Mutations in a minibinder designed against an alkylhydroperoxidase

The target was an alkylhydroperoxidase from Methylococcaceae.

Target sequence: MSERINYWKLIGPEATFLTQIEDKLNHGPLDLRLLETVRLRASQINGCGFCVRYHSQRLRMLGETEERIDLIIAWREAPCYSEREQAVLQWAETITLLSDHRNVPDTMYEQTRQFLSEEELASLTLAVAMANVWNRIAVAFRTDHSSIETLLKAADNMEQYSDQKIGRA

Starting sequence of the 75-residue minibinder: NLTDEEIAEEIEELLDELEEFFEENDPDDINLSKFAEMTVIFNKILHKTEELTNEDIAEEYYERAYKAVEEYFAR

Predicted starting complex, target first:
């Protein structure tokens, strides 16, 4: 599958800012495994094949089980997600499908806040919005799948660099 | 703990690496793989500048890195 335009050149500076935002989110208040879970779910909803491949492999690299990765698409019917994970997945779907609902009910917000602080929820919401940005770019311009191994290596490199400097618990 | 001088030396090395990337890679031929390589270097610079205690120097390094990126894609 070939890319429709060279958007990496055409919006290179803007894309660089987007990767900076992604890096900040990856080192923010939310666990990286949880972030990749919601990124995968948004990607499944939006039908971004490149993104689904990327985020499922990221979850494997982060130690997630195949069963939990496979069941994300049907998480409501799966017995392997905590109440917090279910609240997070529900929120991610609601934010991804905003055009369907055109609101976020107060009760859904209140339920989510039982499991997430204001800071965590703001970060989660931005992460889901960013996943939707990448999903739209990748689907619209047919992101070349041949880059996926290099992108995974780059992400691993940044995680190892940050772990050495920050000292993750 | 590194001193600001030692941190600045590491940032200069990363900036050199970024400039070498720009010399070796034509922006008209950049793809996701090459973009990812560039952003690893760029994001390492940003992480390192956050370690500086002198905020004016940190801002100067950030501006240098970002300007270099802008100039590269404008070629």

All structures and mutational effects described here came from comparing computed models, and none was measured experimentally.

The first candidate carried T3S, at a loop position near the binder's N terminus that had no consistent contact with the target. The mutation was predicted to be neutral. Serine likewise found no partner, and although binder Y66 gained a hydrogen bond to target Q20, this brought no evident advantage. The starting design remained the parent sequence, meaning the best design so far and the one on which the next candidate was built.

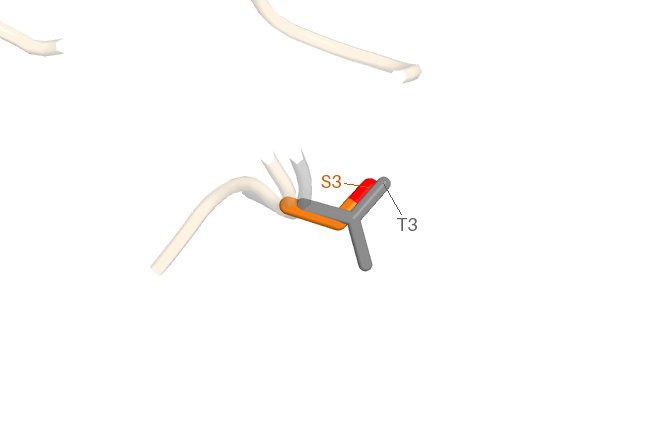
The T3S site, with the old side chain in gray and the new one in orange; target residues, blue in close-ups, are too distant to be drawn here. These views use one predicted model apiece and draw its polar contacts as dashes; the text goes by what most predictions agree on, which may be fewer bonds.

N43L replaced an asparagine in binder helix 2 that lay against target D23 and M158. Predicted binding was stronger. Leucine kept these contacts and also reached target Q20. Elsewhere, binder Y66 formed a hydrogen bond to Q20 and binder F73 a backbone hydrogen bond to target K9, while binder F35 lost contact with target G12. The asparagine had made no hydrogen bond across the interface, so a nonpolar side chain probably better suited the methionine and the aliphatic parts of the neighboring polar residues. N43L was carried forward.

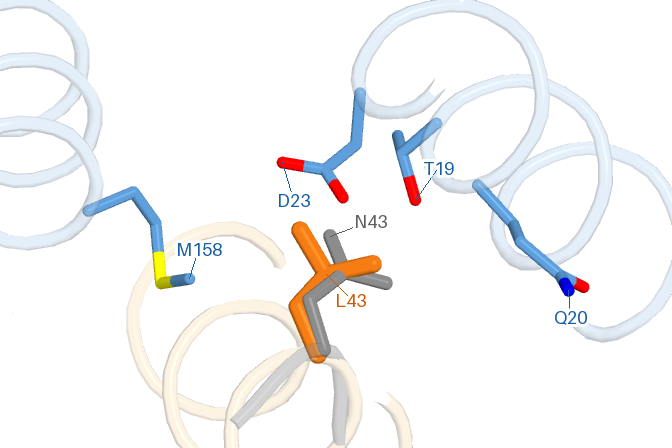
N43L with target residues T19, Q20, D23 and M158.

In N31D/F42M, the binder residues replaced were a loop asparagine that grazed target W8 and a helix 2 phenylalanine that rested on target T16. Together the mutations left predicted binding essentially unchanged, and neither was kept. D31 stayed at the margin of W8, and M42 made only glancing contact with target T16 and Q20. Binder Y62 took over the hydrogen bond to Q20 from Y66, and binder F35 regained target G12. These adjustments may have offset the looser packing at position 42.

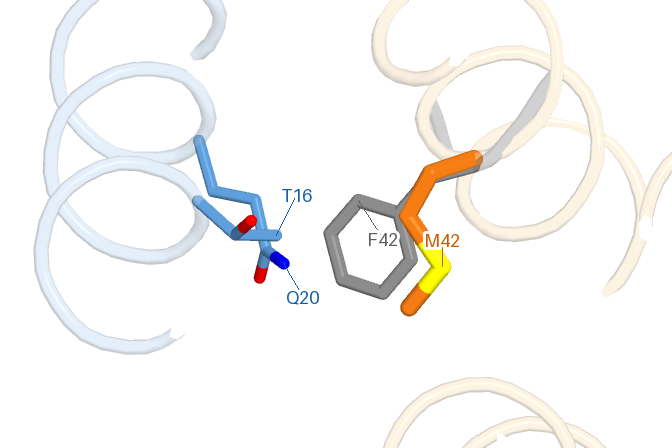
F42M with target residues T16 and Q20.

The next candidate was T39Q/Y66L. Binder T39, in helix 2, had touched target T19, while Y66, in helix 3, had contacted target F17 and Q20 and hydrogen-bonded to the latter. The pair was predicted to be beneficial. Q39 lay against target T16 and T19 and formed hydrogen bonds to both, and L66 retained the contact with F17. Target Q20 acquired a hydrogen bond from binder Y62 and packing from binder F42, whereas binder F35 lost T16 and binder F73 lost its backbone bond to target K9. The longer glutamine plausibly reached the threonine hydroxyls more easily while leucine preserved hydrophobic packing, but neither mutation was tested alone. The parent sequence became T39Q/N43L/Y66L.

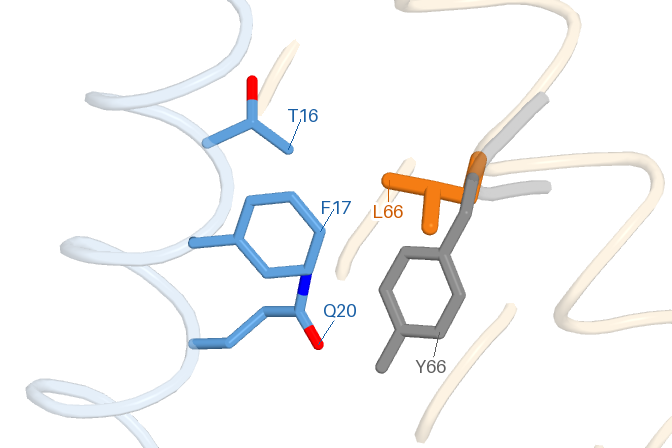
Y66L with target residues T16, F17 and Q20.

K48R/V69I combined a change at a helix 2 lysine on the fringe of target Y161 and K165 with one at a helix 3 valine that contacted target T16. It was expected neither to help nor to hurt, and the parent sequence was retained. R48 settled against Y161, and I69 still touched T16. Binder H47 gained a hydrogen bond to target S162, while binder L43 lost contact with target Q20. These changes may have been minor or may have cancelled out.

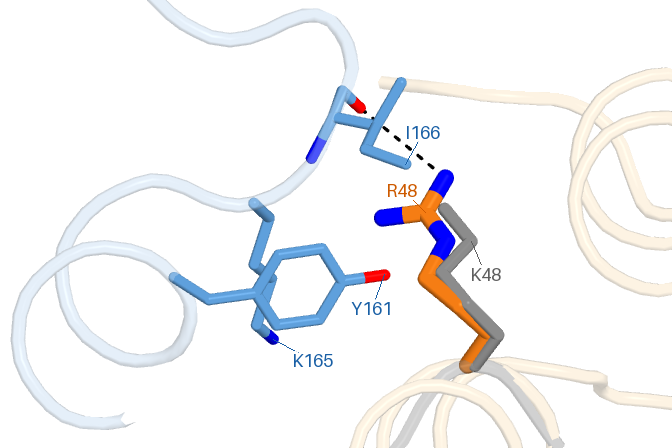
K48R with target residues Y161, K165 and I166.

I30T/F35H altered the binder where it met the target's N-terminal region. Loop residue I30 had made a backbone hydrogen bond to target N6 and touched W8 and K9, and F35, in helix 2, had covered target W8, G12, A15 and T19. Predicted binding was much weaker, and the candidate was discarded. T30 still touched W8 and K9 but lacked the hydrogen bond, and H35 retained only W8. A new contact between binder L43 and T19 did not compensate. The small glycine and alanine of the target helix probably left a surface suited to a large nonpolar ring, which the more polar histidine covered poorly, although the change at position 30 could also have contributed.

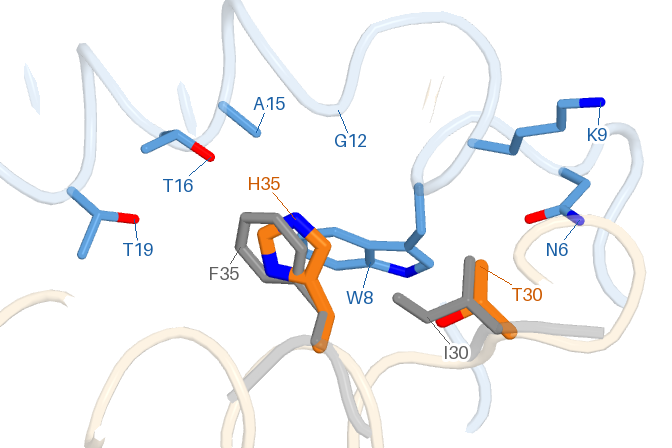
I30T/F35H with target residues N6, W8, K9, G12, A15, T16 and T19.

D29E/K48R paired the arginine substitution near target Y161 and K165 with a mutation at a binder loop residue that had no persistent target contact. The combination was predicted to be neutral and was not adopted. E29 just reached target N6. R48 contacted Y161 and K165 and hydrogen-bonded to Y161, and binder H47 again bonded to target S162. Polar interactions at the edge of an interface compete with water, which may explain why these additions counted for little.

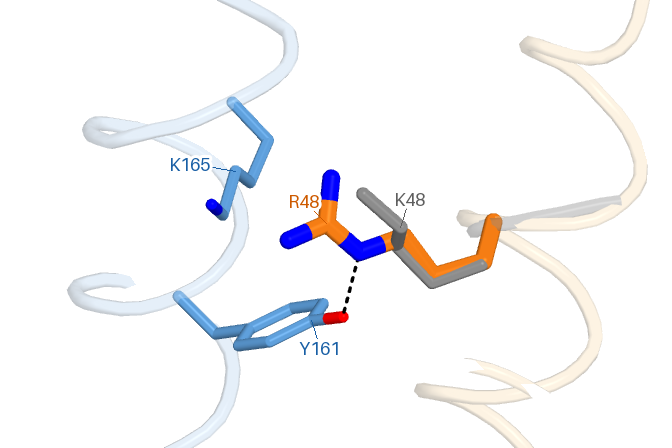
K48R with target residues Y161 and K165.

L43A shortened the helix 2 leucine that contacted target Q20, D23 and M158. This mutation was predicted to be deleterious, so leucine stayed. Alanine reached only M158. Taken with the earlier replacement of asparagine, the result suggested that binder position 43 benefited from both nonpolar character and enough length to span the gap between M158 and the target helix bearing Q20 and D23. Asparagine offered similar size and alanine was nonpolar, but of the three residues only leucine combined these properties.

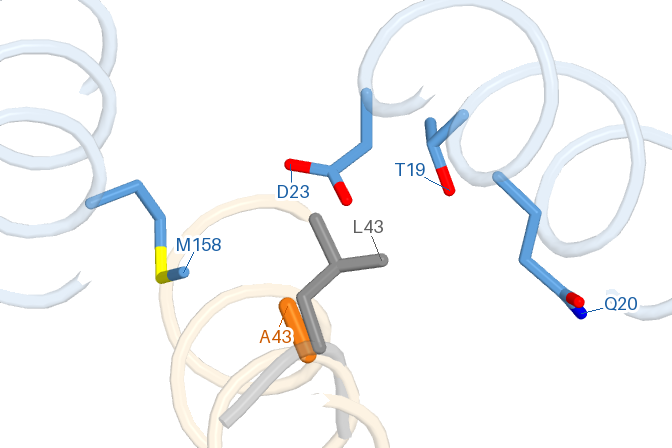
L43A with target residues T19, Q20, D23 and M158.

In binder helix 1, L14M replaced a leucine that made only marginal contact with target Y161. Predicted binding was about the same as for the parent sequence, which was kept. Methionine remained equally peripheral to Y161, so exchanging one hydrophobic side chain for another probably did little to the interface.

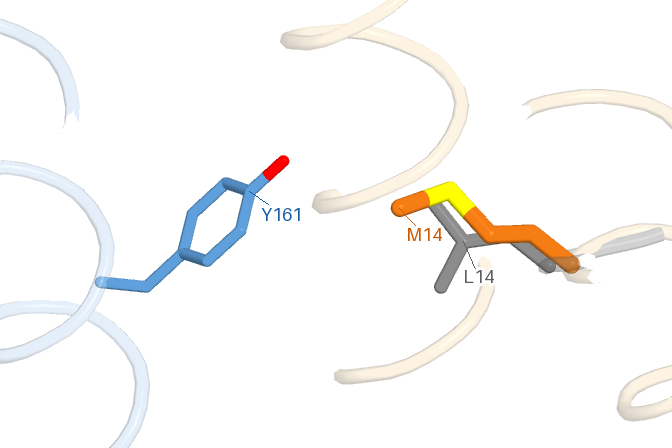
L14M with target residue Y161.

E50Q removed the charge from a helix 2 glutamate that formed a salt bridge with target K24. The predicted effect was neutral, and the mutation was not carried forward. Q50 had no stable contact with the target. The salt bridge therefore appeared dispensable, perhaps because the attraction between the charges was largely balanced by the cost of drawing them out of water.

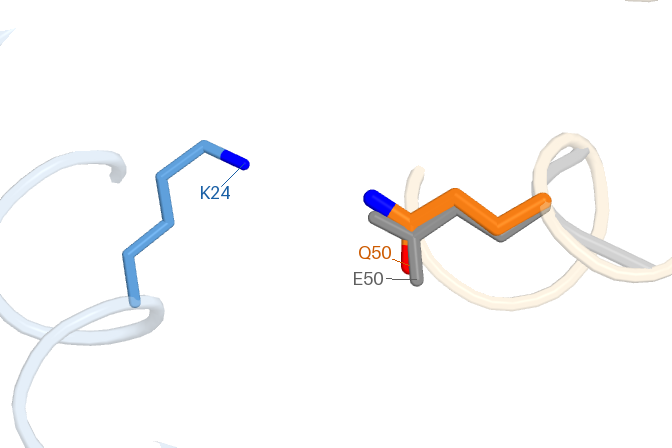
E50Q with target residue K24.

E10R reversed the charge of a helix 1 residue that had no regular partner on the target. Binding was predicted to be unaffected, and the parent sequence stood. Arginine made no lasting target contact either, consistent with a position outside the binding surface. Binder H47 lost its contact with target H27 at no apparent cost.

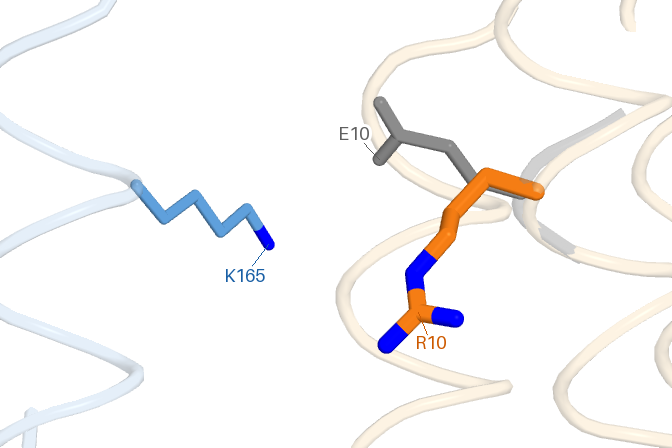
E10R with target residue K165.

N31R/L66A changed the binder loop asparagine beside target W8 and the helix 3 leucine that rested against target F17. This candidate was expected to hurt binding and was set aside. R31 only brushed target E3, N6 and W8, and A66 no longer engaged the target. Loss of hydrophobic packing on F17, which both tyrosine and leucine had supplied, was the likelier cause. An unfavorable effect of the arginine could not be excluded, however, because the mutations were made together.

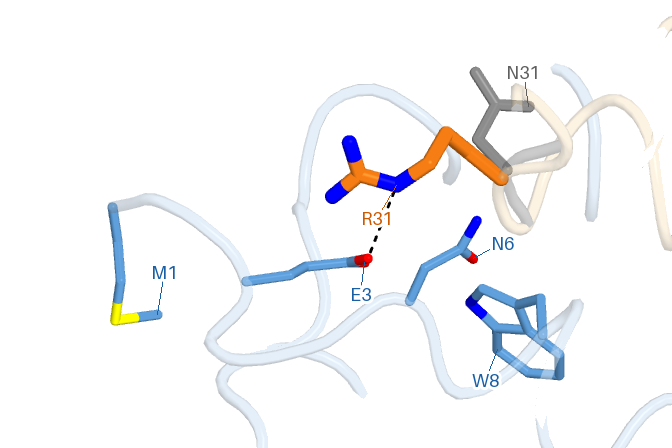
N31R with target residues M1, E3, N6 and W8.

I30A/F35Q returned to the binder isoleucine that contacted target N6, W8 and K9 and the phenylalanine that spanned target W8, G12, A15 and T19. It was predicted to be strongly deleterious and was not retained. A30 kept the backbone hydrogen bond to N6 and still touched W8 and K9, whereas Q35 contacted only W8. Binder Q39 lost its hydrogen bond to T19, and binder L43 again came into contact with that threonine. Because the N6 bond survived this time, the shrunken footprint at position 35 was the clearest feature shared with I30T/F35H. This pointed to the phenylalanine as an anchor, with the reservation that both candidates also lacked the isoleucine side chain.

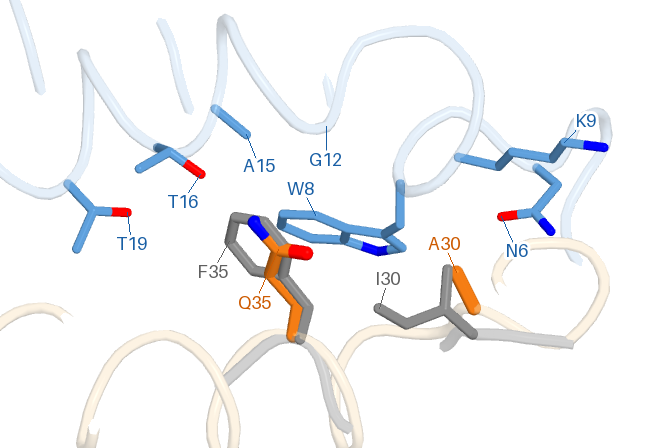
I30A/F35Q with target residues N6, W8, K9, G12, A15, T16 and T19.

L2E introduced an acidic residue into the binder's N-terminal loop, where leucine had made no sustained target contact. There was no appreciable change in predicted binding, and the mutation was dropped. E2 came into slight contact with target R168 but formed no salt bridge, possibly because the chain end was too mobile to hold the charges together.

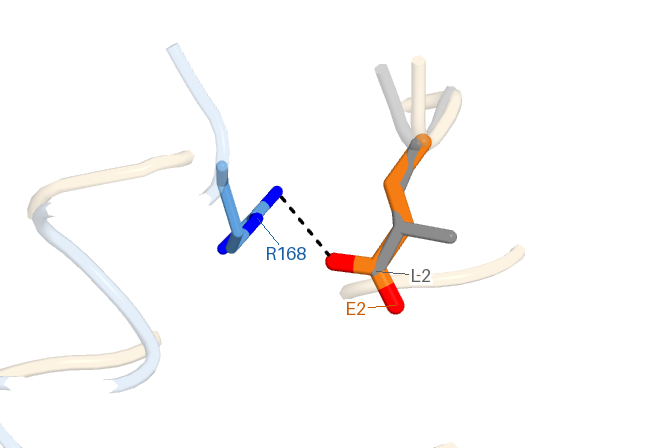
L2E with target residue R168.

K48I placed a branched hydrophobic residue at the helix 2 position where lysine skimmed target Y161 and K165. It was predicted to be neutral, leaving the parent sequence in place. Isoleucine made only faint contact with Y161 and presumably buried too little surface to matter.

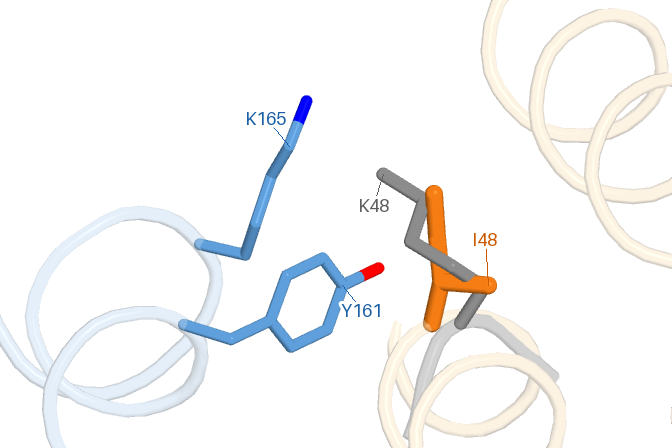
K48I with target residues Y161 and K165.

K48L exchanged the same binder lysine, with its light contacts to target Y161 and K165, for leucine. Predicted binding was neither stronger nor weaker, and lysine was retained. Leucine lay against target I166. Since lysine, arginine, isoleucine and leucine gave similar outcomes despite their different contacts, position 48 seemed to lie on a tolerant rim of the interface.

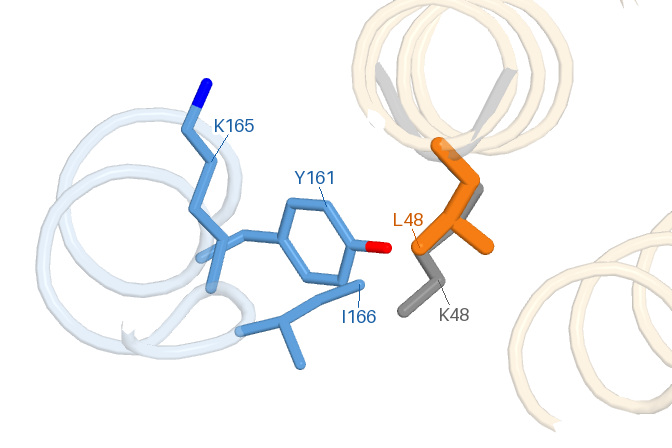
K48L with target residues Y161, K165 and I166.

The best design overall was T39Q/N43L/Y66L. Its predicted binding was much stronger than that of the starting design, and its interface was modelled with confidence.

Final sequence: NLTDEEIAEEIEELLDELEEFFEENDPDDINLSKFAEMQVIFLKILHKTEELTNEDIAEEYYERALKAVEEYFAR

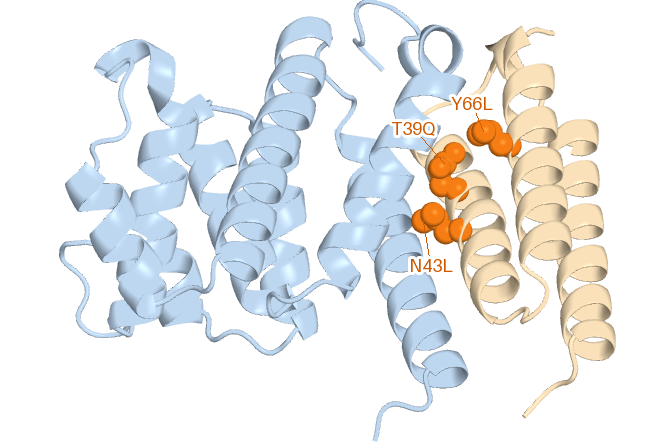
The whole final complex, with the target in pale blue, the binder in pale orange and the side chains introduced by T39Q/N43L/Y66L as orange spheres.

Overall, the predictions favored a binder that laid helix 2 between target residues 8 to 27 and 147 to 161, supported by the preceding loop and by helix 3. The clearest single preference was for a nonpolar side chain of leucine's size at binder position 43, against target Q20, D23 and M158. Paired mutations supported keeping the large hydrophobic binder residues I30 and F35 around target W8, a glutamine at position 39 to hydrogen-bond with target T16 and T19, and a hydrophobic residue at position 66 long enough to reach target F17. The final model also placed binder L32, A36 and V40 on largely nonpolar target surface, and paired binder D28, S33, K44, H47 and Y62 with target K9, S147, N157, D23 and Q20, respectively, although none of these binder positions was varied.

The predictions most disfavored replacing binder I30 and F35 together with smaller or more polar residues. They also argued against alanine at position 43 and, less certainly, at position 66. Mutations at peripheral binder positions 2, 3, 10, 14, 29, 48 and 50 made little difference, even when a hydrogen bond or salt bridge was gained or lost, so predicted binding was best served by close packing and well-matched polar groups at the center of the interface.